Engineer: The surface this nanobody covers is a helical stretch and a neighbouring strand of the quinol monooxygenase YgiN, from Actinomycetes.

Target: MTDGPSSEVLRVVATIPITAEGVAAAGAALAALAAASERDEEGCVGYEVFESTSAPGTFVTIEAWRSVDDMNAHMSTPHVAEAFGVLGPLLAGELGLHTLKPLA

Starting binder: EVQLVESGGGVVQPGRSLRLSCAASGFTLSDDIMHWVRQAPGKGLEWIGNIRSGGTIDYNPSLKSLVTISRDDSTNTLYLQMNSLRAEDTAIYYCARIHVGDLGLFPSTVEVSWGKGTLVTVSS

Here is the predicted structure of the unmutated complex.
Amino acid sequence: MTDGPSSEVLRVVATIPITAEGVAAAGAALAALAAASERDEEGCVGYEVFESTSAPGTFVTIEAWRSVDDMNAHMSTPHVAEAFGVLGPLLAGELGLHTLKPLA
Amino acid sequence: EVQLVESGGGVVQPGRSLRLSCAASGFTLSDDIMHWVRQAPGKGLEWIGNIRSGGTIDYNPSLKSLVTISRDDSTNTLYLQMNSLRAEDTAIYYCARIHVGDLGLFPSTVEVSWGKGTLVTVSS
Repeated sequence: MTDGPSSEVLRVVATIPITAEGVAAAGAALAALAAASERDEEGCVGYEVFESTSAPGTFVTIEAWRSVDDMNAHMSTPHVAEAFGVLGPLLAGELGLHTLKPLA
Repeated sequence: EVQLVESGGGVVQPGRSLRLSCAASGFTLSDDIMHWVRQAPGKGLEWIGNIRSGGTIDYNPSLKSLVTISRDDSTNTLYLQMNSLRAEDTAIYYCARIHVGDLGLFPSTVEVSWGKGTLVTVSS
């Protein structure tokens, strides 16, 4: 039959708090991560990165994935590992992640 | 509390082999994605490889013939075997844990834990 909710893209928001000293390096690493994800992963529908204007040093990703399986595969890619190598020492708190259910 | 402690680094001569360890506590290694990453002096970070919860191992293609990742579940320890070491392998080597919560639950989380690193110097 049809693919109920699984026929919709999986939408994800991540929040990434970064130390003041790390903001430039984190921004560059996240931009590279976004580009590699869109370039190299067929399951990546979209990957955008932002820095909060109201909480400087907090980065936010807005992501869309074809499926949960594609999001899981993303976490095993070289570009994610390289990004975490830069971001890990620079984290100012826990990395948060929200998978989203549309309300309308 | 989650901890990752790398060890086994030191000064070695070119051509020798070295095995690095990453002792983990506060979580079970086989439940998560574990990565090895290195940073040479003055260079960016270079991904070496990972081992996934199911035991599948992926390597950086440029390093695949030189390195072997394994883990010992009985000691909760991740290993990196490096062979035929060269001066360009001089770096700080880090292990990293990525834990991804059930993506079907709302909200879900990603937990990232990072070791302090172990220095390998390849010098004659």

Analyst: Numbering each chain sequentially, binder CDR3 covers the target's hydrophobic Met75, Phe84 and Leu97, while CDR2 hydrogen-bonds to target Ser76. All structures and outcomes here are a model's predictions, plausible but untested by experiment.

Engineer: What do Ser108→Ala, Thr109→Lys and Val112→Phe do in CDR3?

Analyst: By the model, this mutant is far more likely to bind, and becomes the incumbent on which mutations build. Ala108 makes a backbone hydrogen bond with target Leu97, and Lys109 a salt bridge with target Glu94, where their predecessors only grazed the strand. Phe112 reaches beyond target Phe84 to Gly85 and Gly88, whose missing side chains plausibly leave room for a ring.

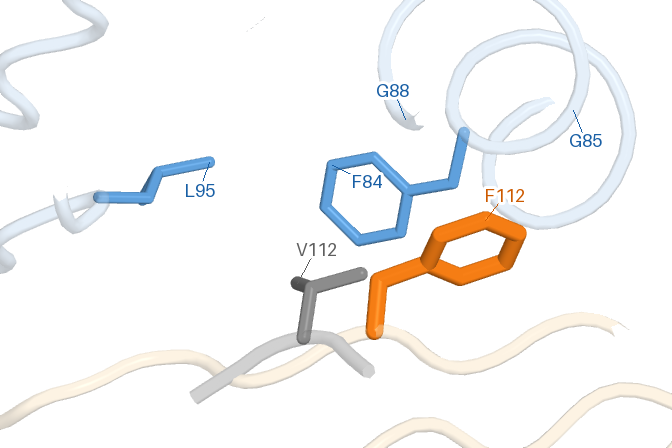
Val112→Phe, old side chain gray and new orange, with target Phe84, Gly85 and Gly88 in blue. Throughout, dashed lines are the polar contacts of just the one model drawn; some don't hold up in repeat predictions, and the text doesn't count them.

Engineer: And His35→Gln, in CDR1?

Analyst: Predicted binding becomes less likely. Histidine touches target Ser76 and Ala81, but glutamine keeps only Ala81. The binder shifts and its Ile33 loses its contacts, suggesting the histidine helps seat CDR1.

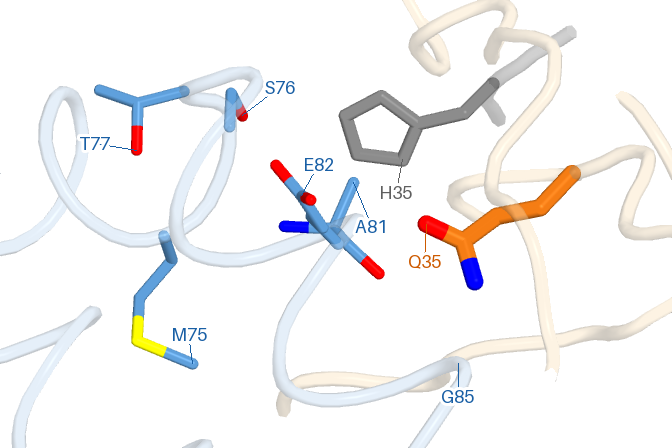
His35→Gln beside target Ser76 and Ala81.

Engineer: What about Asn50→Leu, in CDR2?

Analyst: The model makes it less likely to bind. Leucine still meets target Ser76 but cannot replace asparagine's hydrogen bond to that backbone, which probably explains the loss.

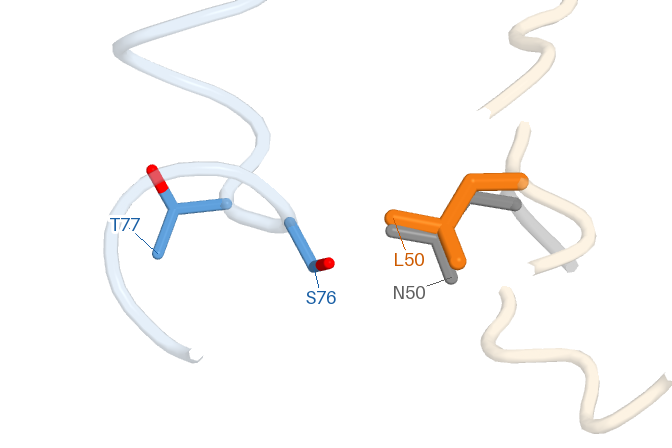
Asn50→Leu beside target Ser76 and Thr77.

Engineer: Suppose Ala108→Ser and Lys109→Thr restore those starting residues?

Analyst: That mutant is predicted less likely to bind. The backbone bond to target Leu97 survives, but the Glu94 salt bridge goes, as does binder Val110's backbone bond to target Leu95. Phe112 alone therefore seems insufficient for the whole earlier gain.

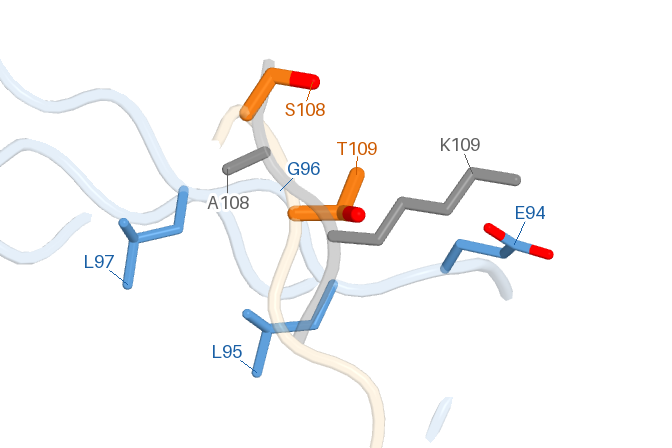
Ala108→Ser and Lys109→Thr along target Glu94 to Leu97.

Engineer: How about Ile98→Val with Phe112→Ile, both in CDR3?

Analyst: Binding is less likely, by the model. Both smaller side chains still touch target Phe84, but position 112 no longer reaches the glycines. Reduced coverage may be the cost, though neither mutation is isolated.

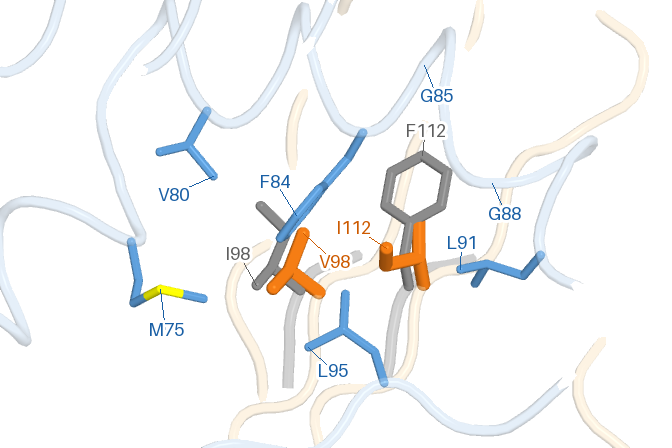
Ile98→Val and Phe112→Ile around target Phe84, Gly85 and Gly88.

Engineer: What comes of Ile33→His in CDR1 with Val100→Leu in CDR3?

Analyst: The pair is predicted more likely to bind, and joins the incumbent. His33 keeps isoleucine's contacts with target Met75 and Ser76 and adds a hydrogen bond to the Asn72 backbone. Longer than valine, Leu100 extends from target Met75 to Met71 and Asn72. Binder His35 also gains a bond to the Met75 backbone. Either mutation, or both, could be responsible.

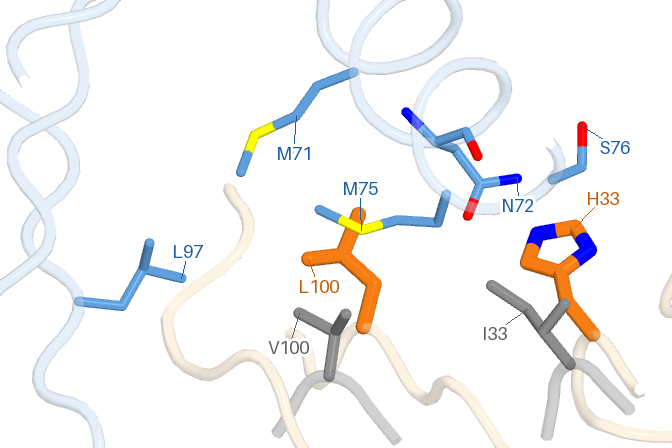
Ile33→His and Val100→Leu against target Met71, Asn72 and Met75.

Engineer: And His33→Met?

Analyst: It is far less likely to bind, the model says. Methionine's side chain cannot donate the hydrogen bond to target Asn72, but with no reliable placement of this mutant, that explanation is conjecture.

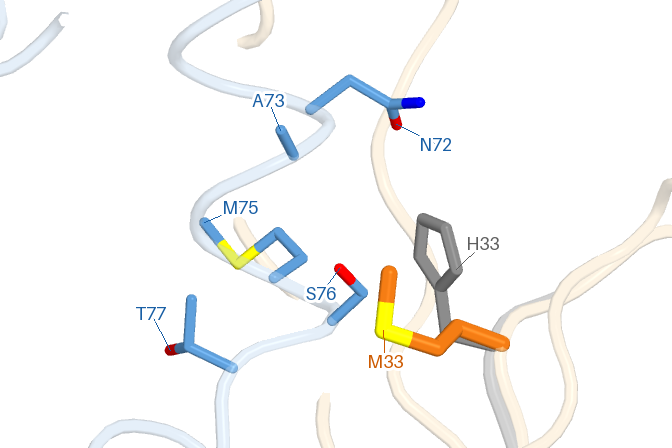
His33→Met, overlaid on the incumbent's pose, near target Asn72, Met75 and Ser76.

Engineer: What does Lys109→Val do?

Analyst: Predicted binding is about as likely, so the incumbent stays. Lys109 now lacks its salt bridge and only brushes target Leu97, as valine does, so there seems little to lose.

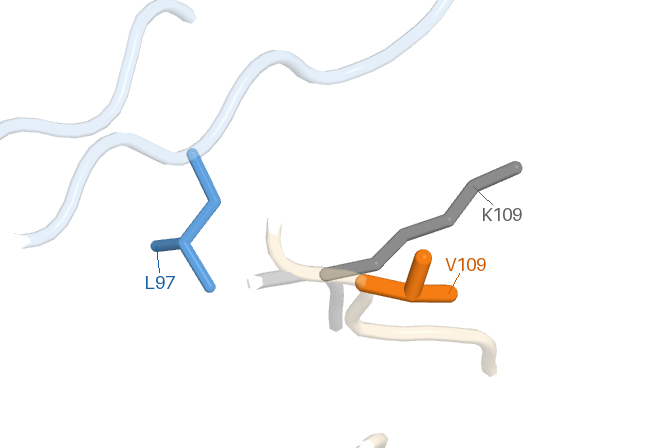
Lys109→Val near target Leu97.

Engineer: Take Phe106→Met, Pro107→Asp and Phe112→Asn together in CDR3.

Analyst: The computed chance of binding falls steeply, and no dependable arrangement emerges. In the incumbent, Phe106 touches target Leu10, Pro107 meets Leu10, Val68 and Met71, and Phe112 covers Phe84 and Leu91. Aspartate and asparagine probably suit these greasy surfaces poorly, though the blame cannot be divided.

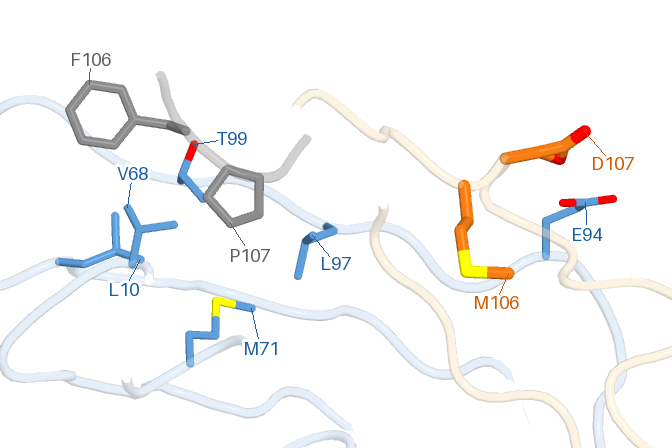
Phe106→Met and Pro107→Asp, overlaid on the incumbent's pose, near target Leu10, Val68 and Met71.

Engineer: What about His35→Tyr, Asn50→Leu and Phe112→Val?

Analyst: By the model, binding is far less likely. Hydrogen bonds from positions 35 and 50 to the target's Met75 and Ser76 backbones vanish, Val112 retains only Phe84, and the binder shifts. Binder His33 loses its bond too, so several losses may add up.

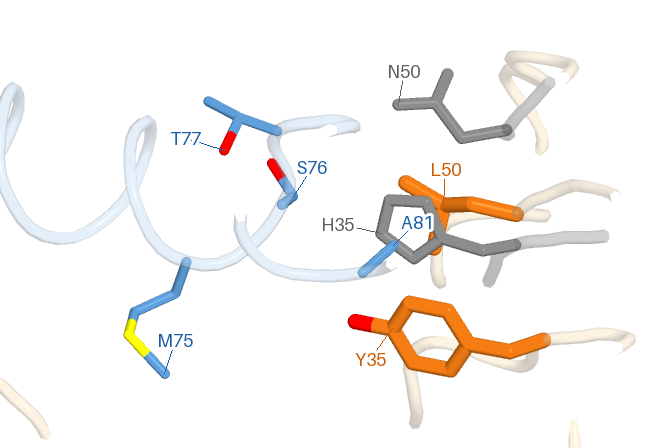
His35→Tyr and Asn50→Leu beside target Met75, Ser76 and Ala81.

Engineer: How does His33→Phe fare?

Analyst: The predicted likelihood hardly changes, and His33 stays. Phenylalanine lies against target Asn72, Met75 and Ser76 without the hydrogen bond. Given methionine's result, a flat ring may matter more than that bond.

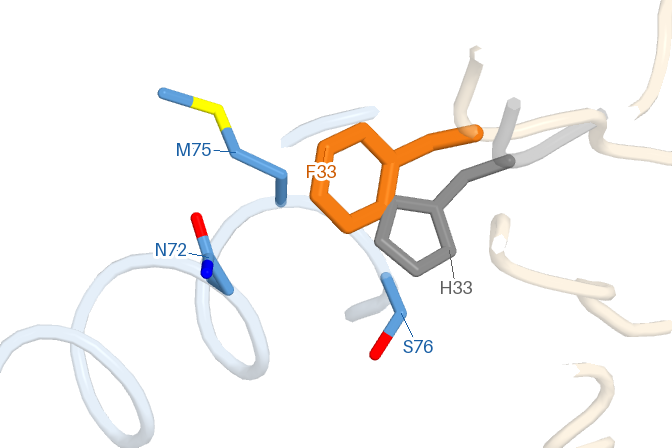
His33→Phe against target Asn72, Met75 and Ser76.

Engineer: And His33→Leu, Leu100→Ile and Lys109→Glu?

Analyst: This mutant is modelled as far less likely to bind. Leu33 loses target Asn72, Ile100 keeps only Met75, and Glu109 finds no lasting partner. Retreat from Met71 and Asn72 is one possible cause, the reversed charge another.

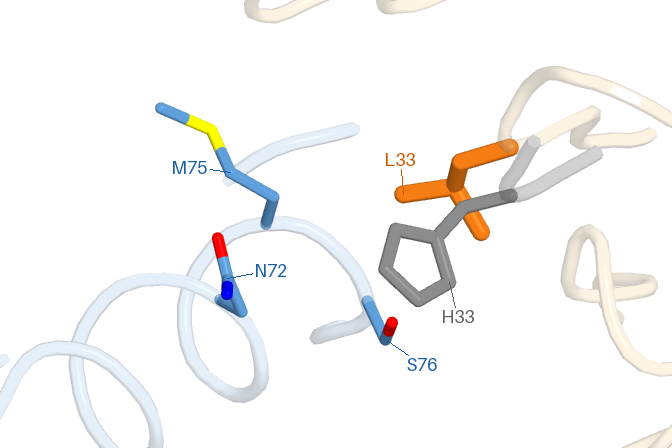
His33→Leu near target Asn72, Met75 and Ser76.

Engineer: What if Leu100→Phe accompanies Lys109→Glu?

Analyst: Binding again comes out far less likely in the model. Despite its size, Phe100 touches only target Met75, giving up Met71 and Asn72. Glu109 remains unengaged and might be repelled by target Glu94. Since both mutants carry it, position 100 cannot be judged separately.

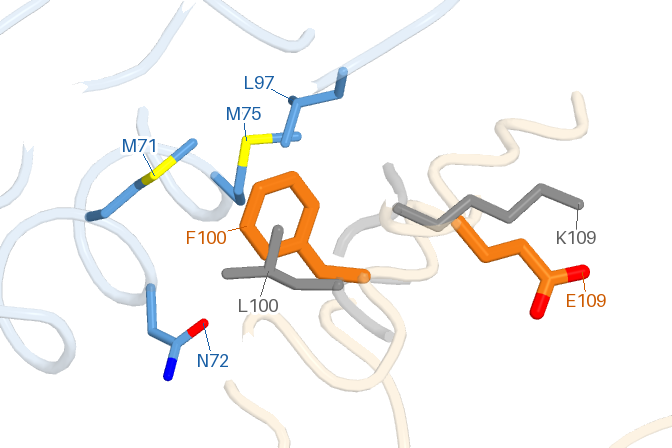
Leu100→Phe and Lys109→Glu with target Met71, Asn72, Met75 and Leu97.

Engineer: What of Pro107→Arg alone?

Analyst: The model rates it far less likely to bind. Arginine preserves the backbone hydrogen bond to target Thr99 but loses proline's packing against Leu10, Val68 and Met71. That patch apparently prefers something compact and nonpolar.

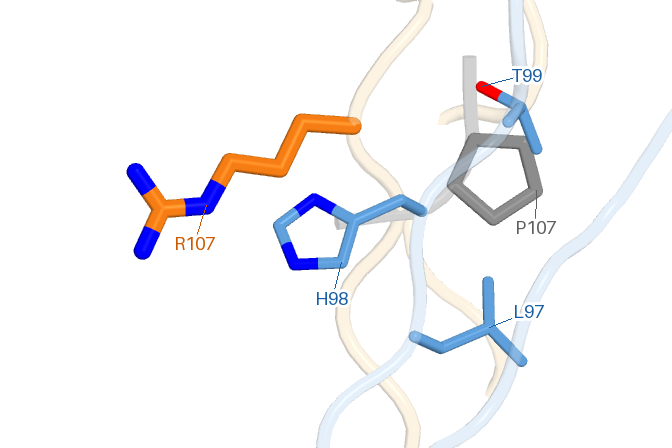
Pro107→Arg near target Leu97, His98 and Thr99, with the incumbent overlaid on the mutant's pose.

Engineer: And Thr56→Ser, in CDR2?

Analyst: It is predicted more likely to bind, and becomes the incumbent. Neither residue holds a persistent target contact, and binder Pro107 loses target Leu10, so the contacts don't explain the gain.

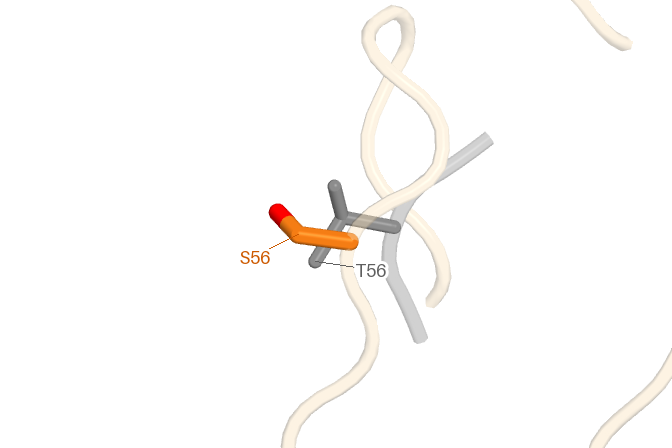
Thr56→Ser, with no target residue close enough to draw.

Engineer: What does His35→Tyr do by itself?

Analyst: Binding becomes far less likely, by the model, which cannot place the mutant with confidence. Histidine bonds to the target's Met75 backbone while touching Ser76 and Ala81, and tyrosine may be too bulky there.

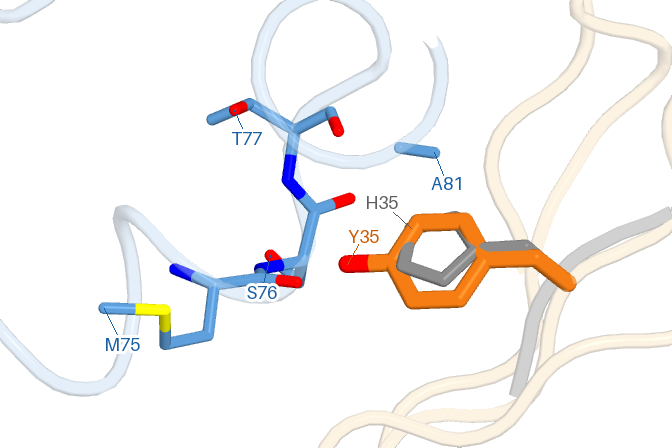
His35→Tyr, overlaid on the incumbent's pose, near target Met75, Ser76 and Ala81.

Engineer: Which design comes out best?

Analyst: The one carrying Ile33→His, Thr56→Ser, Val100→Leu, Ser108→Ala, Thr109→Lys and Val112→Phe. It is predicted far more likely to bind than the start, with moderate confidence in its interface.

Final binder: EVQLVESGGGVVQPGRSLRLSCAASGFTLSDDHMHWVRQAPGKGLEWIGNIRSGGSIDYNPSLKSLVTISRDDSTNTLYLQMNSLRAEDTAIYYCARIHLGDLGLFPAKVEFSWGKGTLVTVSS

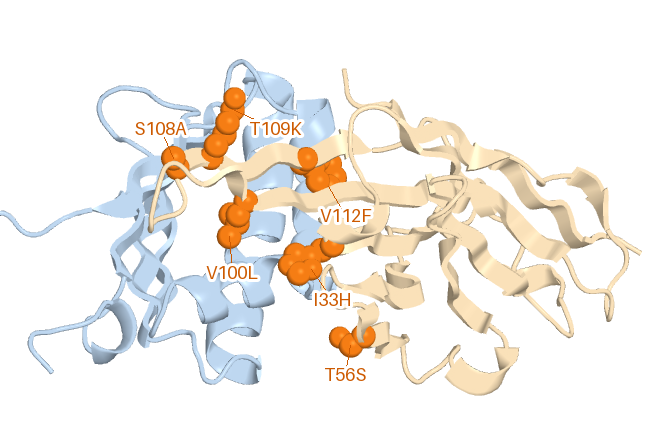
The final complex, target pale blue and binder pale orange, with side chains changed from the start as orange spheres.

Engineer: So what does this target want from a binder?

Analyst: The predictions favor hydrogen bonds to the target backbone at Met75 and Ser76, supplied by binder His35 and Asn50, with a ring alongside at 33, either histidine or phenylalanine. In CDR3 they favor nonpolar packing: Pro107 against target Val68 and Met71, and Ile98 and Val110 against target Met75 and Phe84. Binder Leu100 and Phe112 also appear preferred, though that evidence comes from combined mutations.

They disfavor methionine at binder position 33, glutamine or tyrosine at 35, leucine at 50 and charge at 107. Less certainly, avoid glutamate at 109 and smaller side chains at 112.